A small surface of short helices and loops poses an awkward chemical problem for an antibody. At this site, nonpolar leucine, proline and tryptophan side chains lie among aspartates, serines and exposed backbone, so a binder has to cover the greasy parts without stranding the polar groups beside them. The target is a bacterial carrier domain-containing protein, and the binder is an antibody Fv made of VH and VL.

Target sequence: MSLEKNIAEVFALPESAVVDGLALSDIPAWDSLAHMMLIVRLEETYQIQFSGDEIADLRSVGDIRATLQGHGASV

Starting design: VH: EVQLVQSGAEVKKPGASVKVSCKASGYTKTSPVKHWVRQAPGQGLEWIGYIMTNADYPTYRRKFQGRVTMTADTSTSTVYMELSSLRSEDTAVYYCARRYKSGLGPFFYYWGQGTLVTVSS VL: DVQVTQSPSSLSASVGDRVTITCRSSQSPPEILGIKVSSWYLHKPGKAPQLLIYEASKRASGVPDRFSGSGSGTDFTLTISSLQPEDFATYYCQQKHGLTYTFGQGTKVEIK

Here is the predicted structure of the unmutated complex.
Amino acid sequence: MSLEKNIAEVFALPESAVVDGLALSDIPAWDSLAHMMLIVRLEETYQIQFSGDEIADLRSVGDIRATLQGHGASV
Amino acid sequence: EVQLVQSGAEVKKPGASVKVSCKASGYTKTSPVKHWVRQAPGQGLEWIGYIMTNADYPTYRRKFQGRVTMTADTSTSTVYMELSSLRSEDTAVYYCARRYKSGLGPFFYYWGQGTLVTVSS
Amino acid sequence: DVQVTQSPSSLSASVGDRVTITCRSSQSPPEILGIKVSSWYLHKPGKAPQLLIYEASKRASGVPDRFSGSGSGTDFTLTISSLQPEDFATYYCQQKHGLTYTFGQGTKVEIK
Repeated sequence: MSLEKNIAEVFALPESAVVDGLALSDIPAWDSLAHMMLIVRLEETYQIQFSGDEIADLRSVGDIRATLQGHGASV
Repeated sequence: EVQLVQSGAEVKKPGASVKVSCKASGYTKTSPVKHWVRQAPGQGLEWIGYIMTNADYPTYRRKFQGRVTMTADTSTSTVYMELSSLRSEDTAVYYCARRYKSGLGPFFYYWGQGTLVTVSS
Repeated sequence: DVQVTQSPSSLSASVGDRVTITCRSSQSPPEILGIKVSSWYLHKPGKAPQLLIYEASKRASGVPDRFSGSGSGTDFTLTISSLQPEDFATYYCQQKHGLTYTFGQGTKVEIK
């Protein structure tokens, strides 16, 4: 399952809305709970563990992608 | 240079509809989200909703549900807001707006020049 | 819906005065992951609103350092340390709670 599809499912968005320039604060369903639900899903999907600083510093879809790439994920 | 350019002022009768356009250029051309805000005379700012332009996917404040329609035309970098069943209290300046590239939270750094919509008999 | 209430609704002040405006939400803090999703705008008739402060305390580009923001929990403050002639305007806070972007009712700052 693509990164875009994972994000779209967590936030109940059309997959086409999920682009790197999309700020998390512009996502209607985004809050602390949904953010942590996404983190858990991505950790399980990509078999990685985010640091607390990484979790707190994410601002956009592009940030999520870059952070996953930094952990060696193919995204 | 960043610009959001809105269509001109409109005068409408009660019961009519109005469609306001907002064309992006420069940096704002690639923005995935555009917001709409209005201010009636003597009133504060009021958020109406926004559209995710790539998906043509709007979200409306509950108050406007059923009367507002937002659409996007990515080929012209233009978003539209249509408000139907106009009442005198819909007389306002309507703004499109977007956030800057960074930060969390509701901050609208780029604003259109505003479109005055007057609803009168 | 969340209520966002500014205090005062209006005030009269002189050039050079220190001005403080508060913004209070009726429900949970406007925070996500410890980040305060609260902002302040200046608005003059005939002009578009101008972003002053974002994330509670960060000044937007081009905003003079006499403007500062602070706050935590449900209470947020805009301070103008020394009021200038161009600062007579209406000020709005804005917060995000859940799916809703809510402006405060505004604070009109008038010349005494």

All structures and binding outcomes here are computational estimates, and none has been measured. Numbering runs sequentially along each chain and follows no antibody scheme. Each variant is compared with the template, meaning the best design so far, which is initially the starting design.

## Variant 1: VH 52

The replacement VH p.Met52Tyr, in CDR-H2, is predicted to diminish binding. In the template, the methionine lies against target Leu13, a natural pairing of nonpolar side chains. The tyrosine variant yields no reliable model of the complex, so its contacts cannot be read. A rigid ring with a hydroxyl may fit poorly where a flexible thioether sat. Methionine stays.

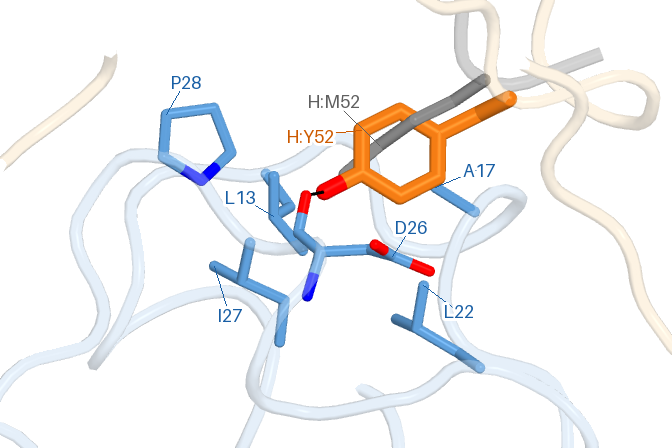
VH p.Met52Tyr, with the old side chain in gray, the new one in orange, and target residues including Leu13, Ile27 and Pro28 in blue. These views use one predicted model apiece and draw its polar contacts as dashes; the discussion ignores those that don't recur across predictions.

## Variant 2: VH 57

VH p.Tyr57Trp, also in CDR-H2, is predicted to be tolerated, with binding about level. Either ring rests against target Pro14, which suggests that tyrosine already supplies the aromatic face this proline can use. Elsewhere, VL Lys58 comes close to target Arg59, a potentially unfavorable meeting of positive charges. The template keeps tyrosine.

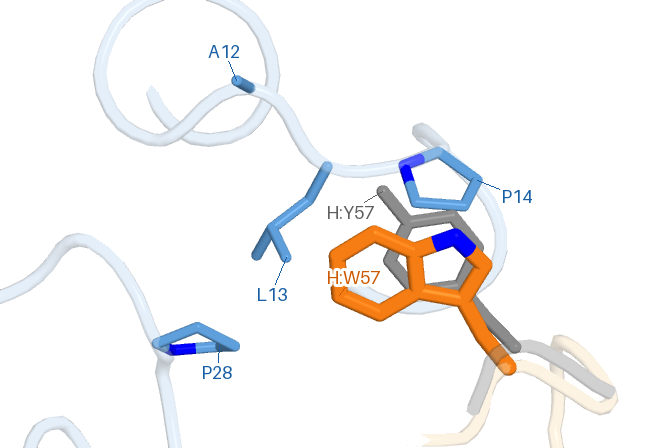
VH p.Tyr57Trp with target Ala12, Leu13, Pro14 and Pro28.

## Variant 3: VH 33

With VH p.Val33His in CDR-H1, predicted binding is much weaker. The valine sits against target Asp26, whereas the histidine variant cannot be placed on the target with confidence. Histidine can hydrogen-bond to a carboxylate in principle, but its larger ring may not fit here. The replacement is dropped.

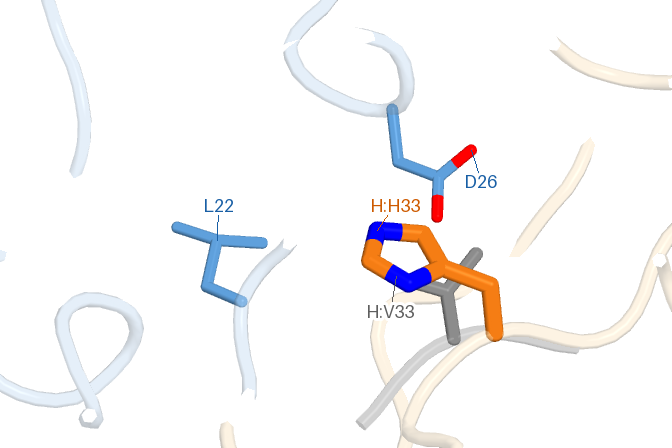
VH p.Val33His with target Leu22 and Asp26.

## Variant 4: VH 55

VH p.Ala55Ser is predicted to be severely damaging. This CDR-H2 alanine nestles against target Pro14 and Ala17, and no trustworthy arrangement emerges for serine. The change adds only a hydroxyl, but burying one between nonpolar groups without a hydrogen-bond partner is costly, which could account for the result. Alanine is retained.

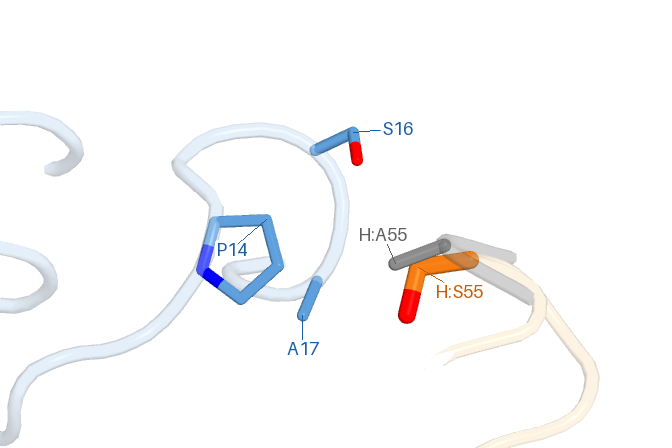
VH p.Ala55Ser with target Pro14, Ser16 and Ala17.

## Variant 5: VL 99

Predicted binding is essentially unchanged by VL p.Leu99Gln in CDR-L3. Glutamine meets target Pro28 as leucine does, so this contact seems not to require a wholly nonpolar side chain. VH Asn54 also gains contact with target Val19, while VL Lys58 approaches the like-charged target Arg59. The template is unaltered.

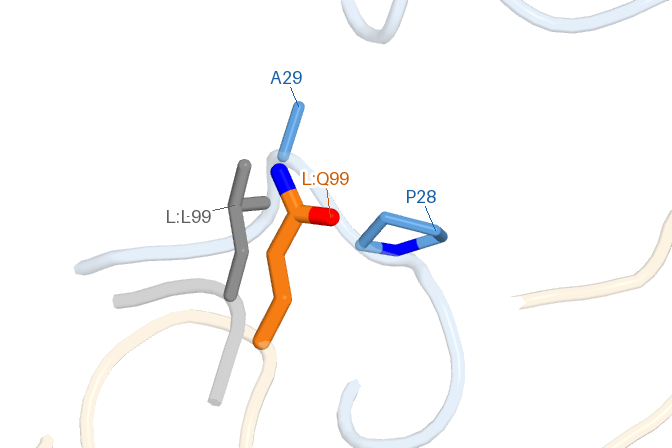
VL p.Leu99Gln with target Pro28 and Ala29.

## Variant 6: VL 98

The neighboring CDR-L3 replacement, VL p.Gly98Val, is predicted to be tolerated without benefit. Glycine has no consistent partner on the target, while valine reaches target Asp31. In addition, VH Asn54 meets target Val19 and VH Ala55 meets target Ser16. Extra contact need not improve a design, and a nonpolar group may have little to offer an aspartate. Glycine stays.

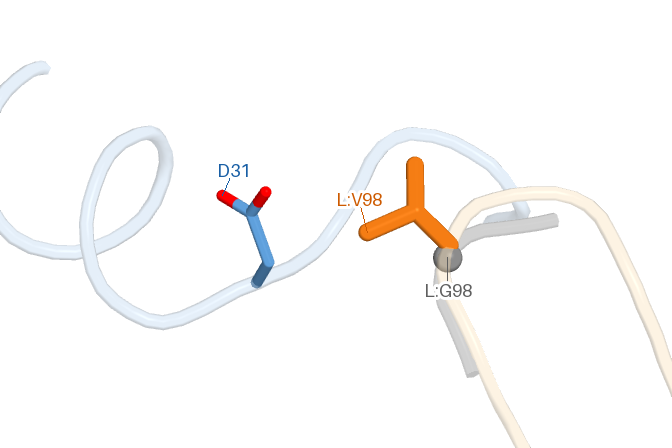
VL p.Gly98Val with target Asp31.

## Variant 7: VL 99

VL p.Leu99Ala is predicted to boost binding. Leucine presses against target Pro28, and alanine only grazes it, so the contacts alone do not explain the gain. Since the similarly bulky glutamine is neutral, one possibility is that a short side chain lets the surrounding loops settle more comfortably. This variant becomes the template.

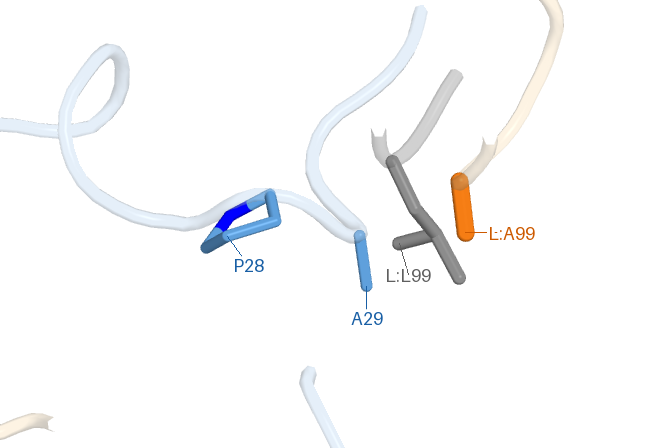
VL p.Leu99Ala with target Pro28 and Ala29.

## Variant 8: VH 103

In CDR-H3, VH p.Gly103Leu is predicted to be damaging. Glycine makes only glancing contact with target Ser25, and leucine does no more despite its size. The added hydrocarbon apparently finds no nonpolar surface to cover, so it may burden the loop without any return. It is not carried forward.

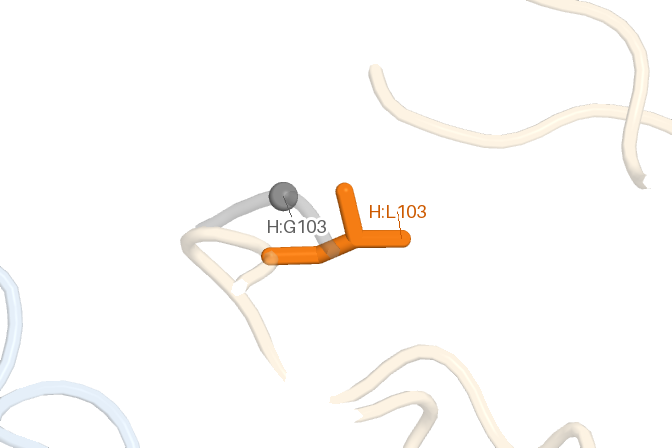
VH p.Gly103Leu, with the old binder superimposed on the new pose and no target residue near enough to be drawn.

## Variant 9: VH 103

At the same position, VH p.Gly103Asn is predicted to be advantageous. The faint contact with target Ser25 gives way to equally light contacts with target Arg59, Ser60 and Asp63, a polar patch that plausibly suits an amide better than leucine's hydrocarbon.

The surrounding interface also shifts. VH Ser102 now lies against target Gly21 and Ala23, and VH Pro106 against target Ser25. Meanwhile, VH Leu104 leaves target Trp30 and Arg59, and VL Leu33 loses its backbone hydrogen bond to target Ser32. The gain may owe more to this reseating of CDR-H3 than to the asparagine's own contacts. VH Asn103 joins VL Ala99 in the template.

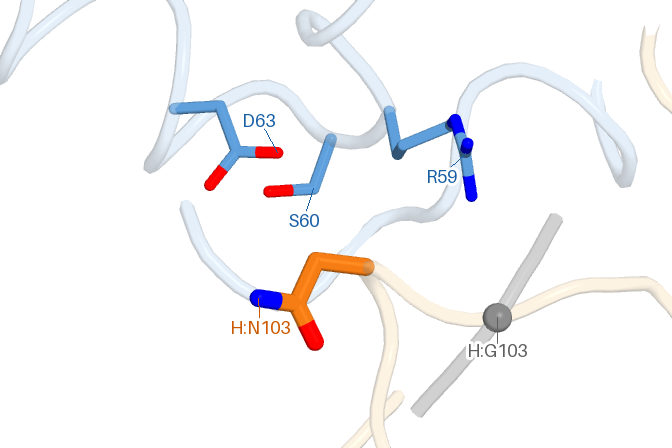
VH p.Gly103Asn with target Arg59, Ser60 and Asp63, the old binder superimposed on the new pose.

## Variant 10: VH 52

Predicted binding is weaker with VH p.Met52Leu. In the current template, methionine spans target Leu13 and Ile27, while leucine loses both and meets target Ala17 instead. Hydrophobicity alone therefore seems insufficient. Together with the tyrosine result, this points to a need for the reach and flexibility of an unbranched chain. Methionine remains.

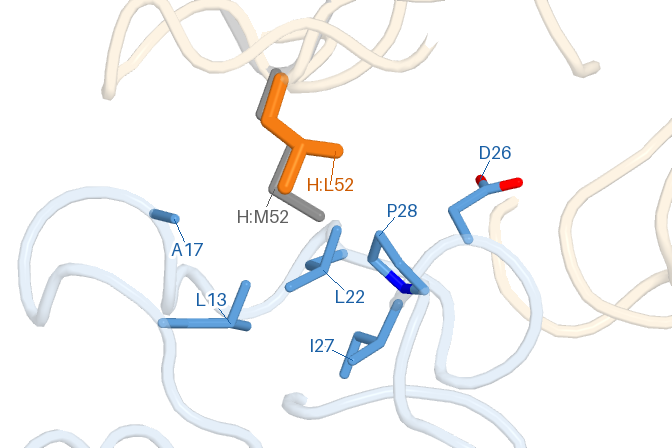
VH p.Met52Leu with target residues including Leu13, Ala17 and Ile27.

## Variant 11: VH 33

VH p.Val33Ala is predicted to diminish binding sharply. Alanine still touches target Asp26, and VH Asn54 gains contact with target Val19, so the contacts do not account for so large a loss. Valine's branched side chain may fill space or brace the loop in a way that a methyl group cannot. The template keeps valine.

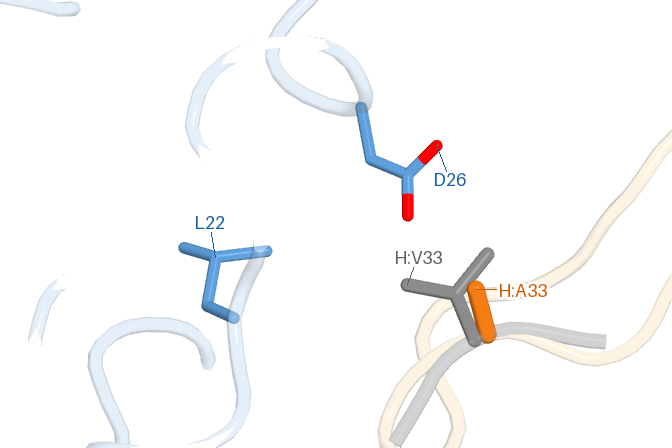
VH p.Val33Ala with target Leu22 and Asp26.

## Variant 12: VH 32

The CDR-H1 replacement VH p.Pro32Leu is predicted to be damaging. Proline fits against target Val19, Gly21 and Leu22, of which leucine keeps only Gly21. VH Met52 also parts from target Ile27, and VH Ala55 from target Pro14 and Ser16.

There are gains, as VH Asn54 hydrogen-bonds to the backbone of target Ser16 and VH Leu104 returns to target Trp30 and Arg59, but they do not compensate. The spread of changes suggests that proline helps set how the VH loops meet the target, and it stays.

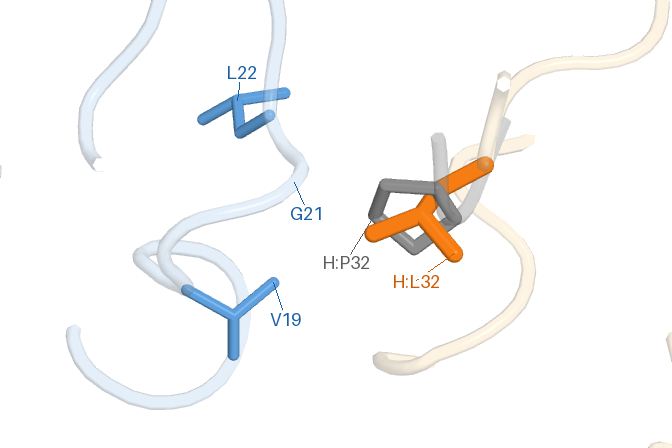
VH p.Pro32Leu with target Val19, Gly21 and Leu22.

## Variant 13: VH 59

With VH p.Thr59Trp in CDR-H2, predicted binding is weaker. Both side chains touch target Pro28, so the indole acquires no new partner. Contacts disappear between VH Tyr50 and target Asp26, VH Met52 and target Ile27, and VH Pro106 and target Ser25. The bulky ring may be wedging the surfaces apart. Threonine is retained.

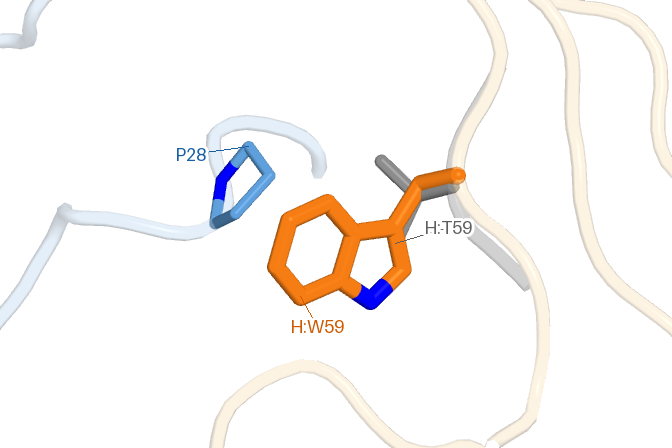
VH p.Thr59Trp with target Pro28.

## Variant 14: VH 33

VH p.Val33Glu is predicted to be highly damaging. Valine's partner is target Asp26, and the glutamate variant gives no dependable bound structure. Repulsion between carboxylates is a reasonable suspicion, although the losses with alanine and histidine imply that size and shape matter here too. The template stands.

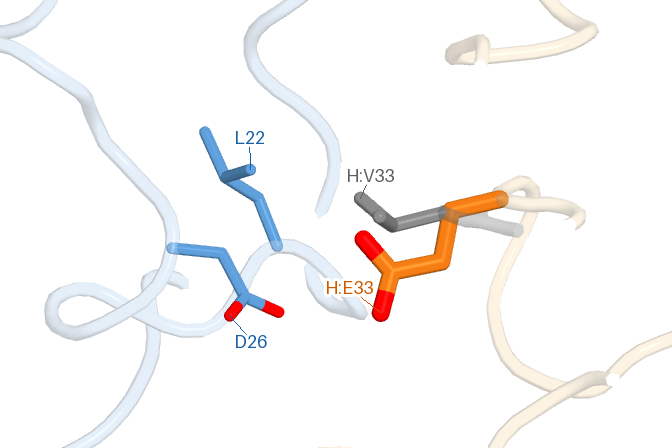
VH p.Val33Glu with target Leu22 and Asp26.

## Variant 15: VH 33

VH p.Val33His, now on the template carrying VL Ala99 and VH Asn103, again makes predicted binding much weaker. As before, valine contacts target Asp26 and the histidine complex is too uncertain to interpret. The changes in the CDR3 loops do not appear to relax the demands on this position, so valine stays.

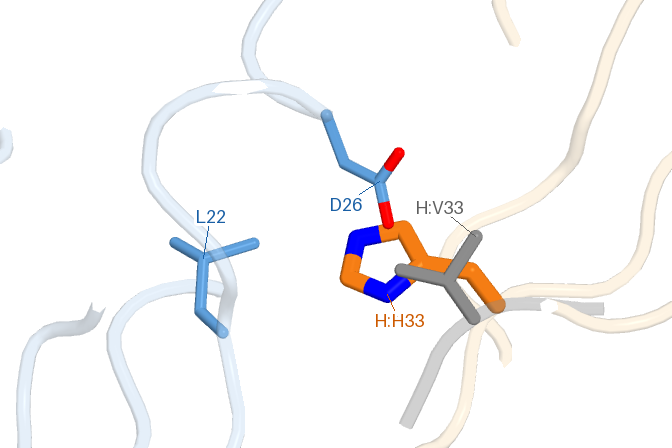
VH p.Val33His on the updated template, with target Leu22 and Asp26.

## Variant 16: VH 32

VH p.Pro32Asn is predicted to diminish binding greatly. Asparagine merely brushes target Val19 and gives up proline's contacts with target Gly21 and Leu22. VH Met52, Ala55 and Ser102 lose target Ile27, Pro14 and Gly21, respectively, although VL Leu33 recovers its backbone hydrogen bond to target Ser32. Because both polar and nonpolar replacements disturb CDR-H2 contacts, proline's compact, rigid ring is probably what matters. It is kept.

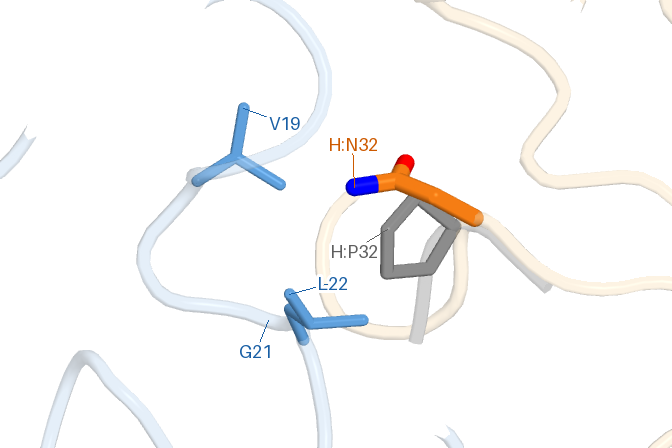
VH p.Pro32Asn with target Val19, Gly21 and Leu22.

## Variant 17: VL 37

With VL p.Val37Phe in CDR-L1, predicted binding is much stronger. Valine makes no persistent contact with the target, whereas phenylalanine reaches target Ser25 and Trp30. The ring plausibly fills an empty space and gives the tryptophan an aromatic partner.

VL Ile32 also gains contact with target Asp31. Some packing is lost, between VH Tyr50 and target Asp26, VL Leu33 and target Ser32, and VL Lys96 and target Ser25, but the gains appear to outweigh it. This variant becomes the template.

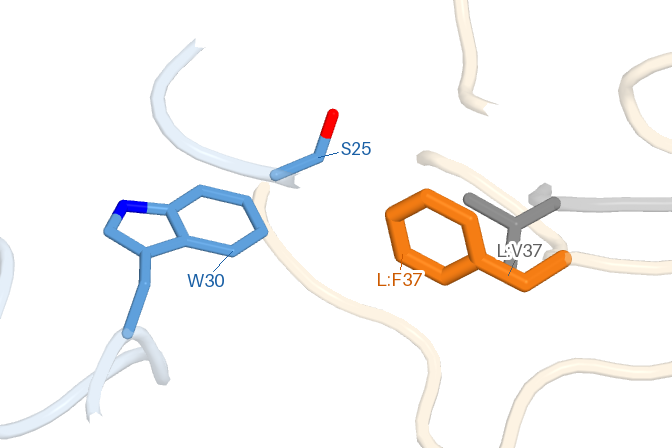
VL p.Val37Phe with target Ser25 and Trp30.

## Variant 18: VH 54

VH p.Asn54Gln, in CDR-H2, is predicted to be tolerated, with no clear change in binding. Both amide side chains lie against target Val19, and the extra methylene finds nothing new. VL Phe37 loses contact with target Ser25 at no evident cost. The template keeps asparagine.

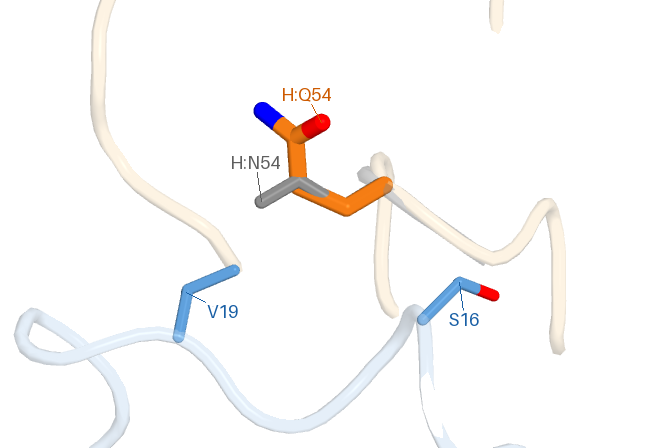
VH p.Asn54Gln with target Ser16 and Val19.

## Final design

The best design of the series carries VL p.Leu99Ala, VH p.Gly103Asn and VL p.Val37Phe. Its predicted binding is much stronger than that of the starting design, and its interface is modelled with confidence.

Final sequence: VH: EVQLVQSGAEVKKPGASVKVSCKASGYTKTSPVKHWVRQAPGQGLEWIGYIMTNADYPTYRRKFQGRVTMTADTSTSTVYMELSSLRSEDTAVYYCARRYKSNLGPFFYYWGQGTLVTVSS VL: DVQVTQSPSSLSASVGDRVTITCRSSQSPPEILGIKFSSWYLHKPGKAPQLLIYEASKRASGVPDRFSGSGSGTDFTLTISSLQPEDFATYYCQQKHGATYTFGQGTKVEIK

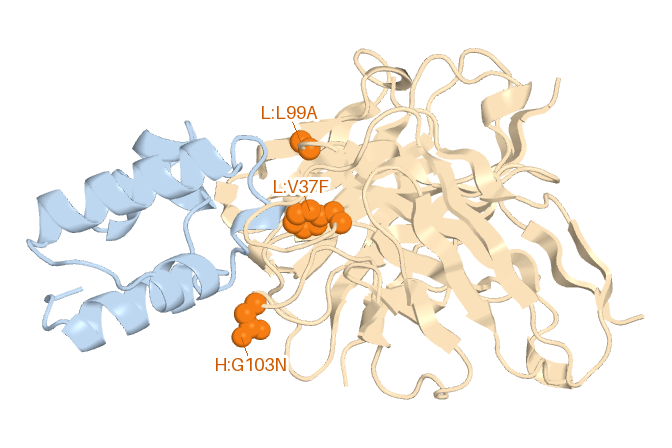
The whole final complex, with the target in pale blue, the binder in pale orange, and side chains that differ from the start as orange spheres.

## What the predictions favor

In CDR-H1 and CDR-H2, the predictions favor closely fitted nonpolar side chains: rigid VH Pro32 against target Gly21 and Leu22, branched VH Val33 against target Asp26, flexible VH Met52 across target Leu13 and Ile27, and small VH Ala55 beside target Pro14, Ser16 and Ala17. Either tyrosine or tryptophan serves at VH 57, and either amide at VH 54.

The polar center of the site has partners in the final model. VH Arg99 forms a salt bridge with target Asp26 and a hydrogen bond with target Ser25, while VH Tyr50 and VL Lys96 hydrogen-bond to the backbone of those residues, respectively. No variant tests these positions, so their value is inferred from the structure.

Elsewhere, the predictions favor an aromatic ring at VL 37, joining VL Ile32 and Leu33 around target Trp30, and a small side chain at VL 99 beside target Pro28. Asparagine is preferred to glycine or leucine at VH 103, perhaps for its effect on the loop, since it has no firm target contact in the final model.

The predictions argue against replacing VH Pro32 or Val33, putting a branch or ring at VH 52, adding a hydroxyl at VH 55, or placing a bulky nonpolar group at VH 59 or 103. Added bulk is most favored where it reaches a chemically compatible surface and leaves the close fit of the VH loops largely intact.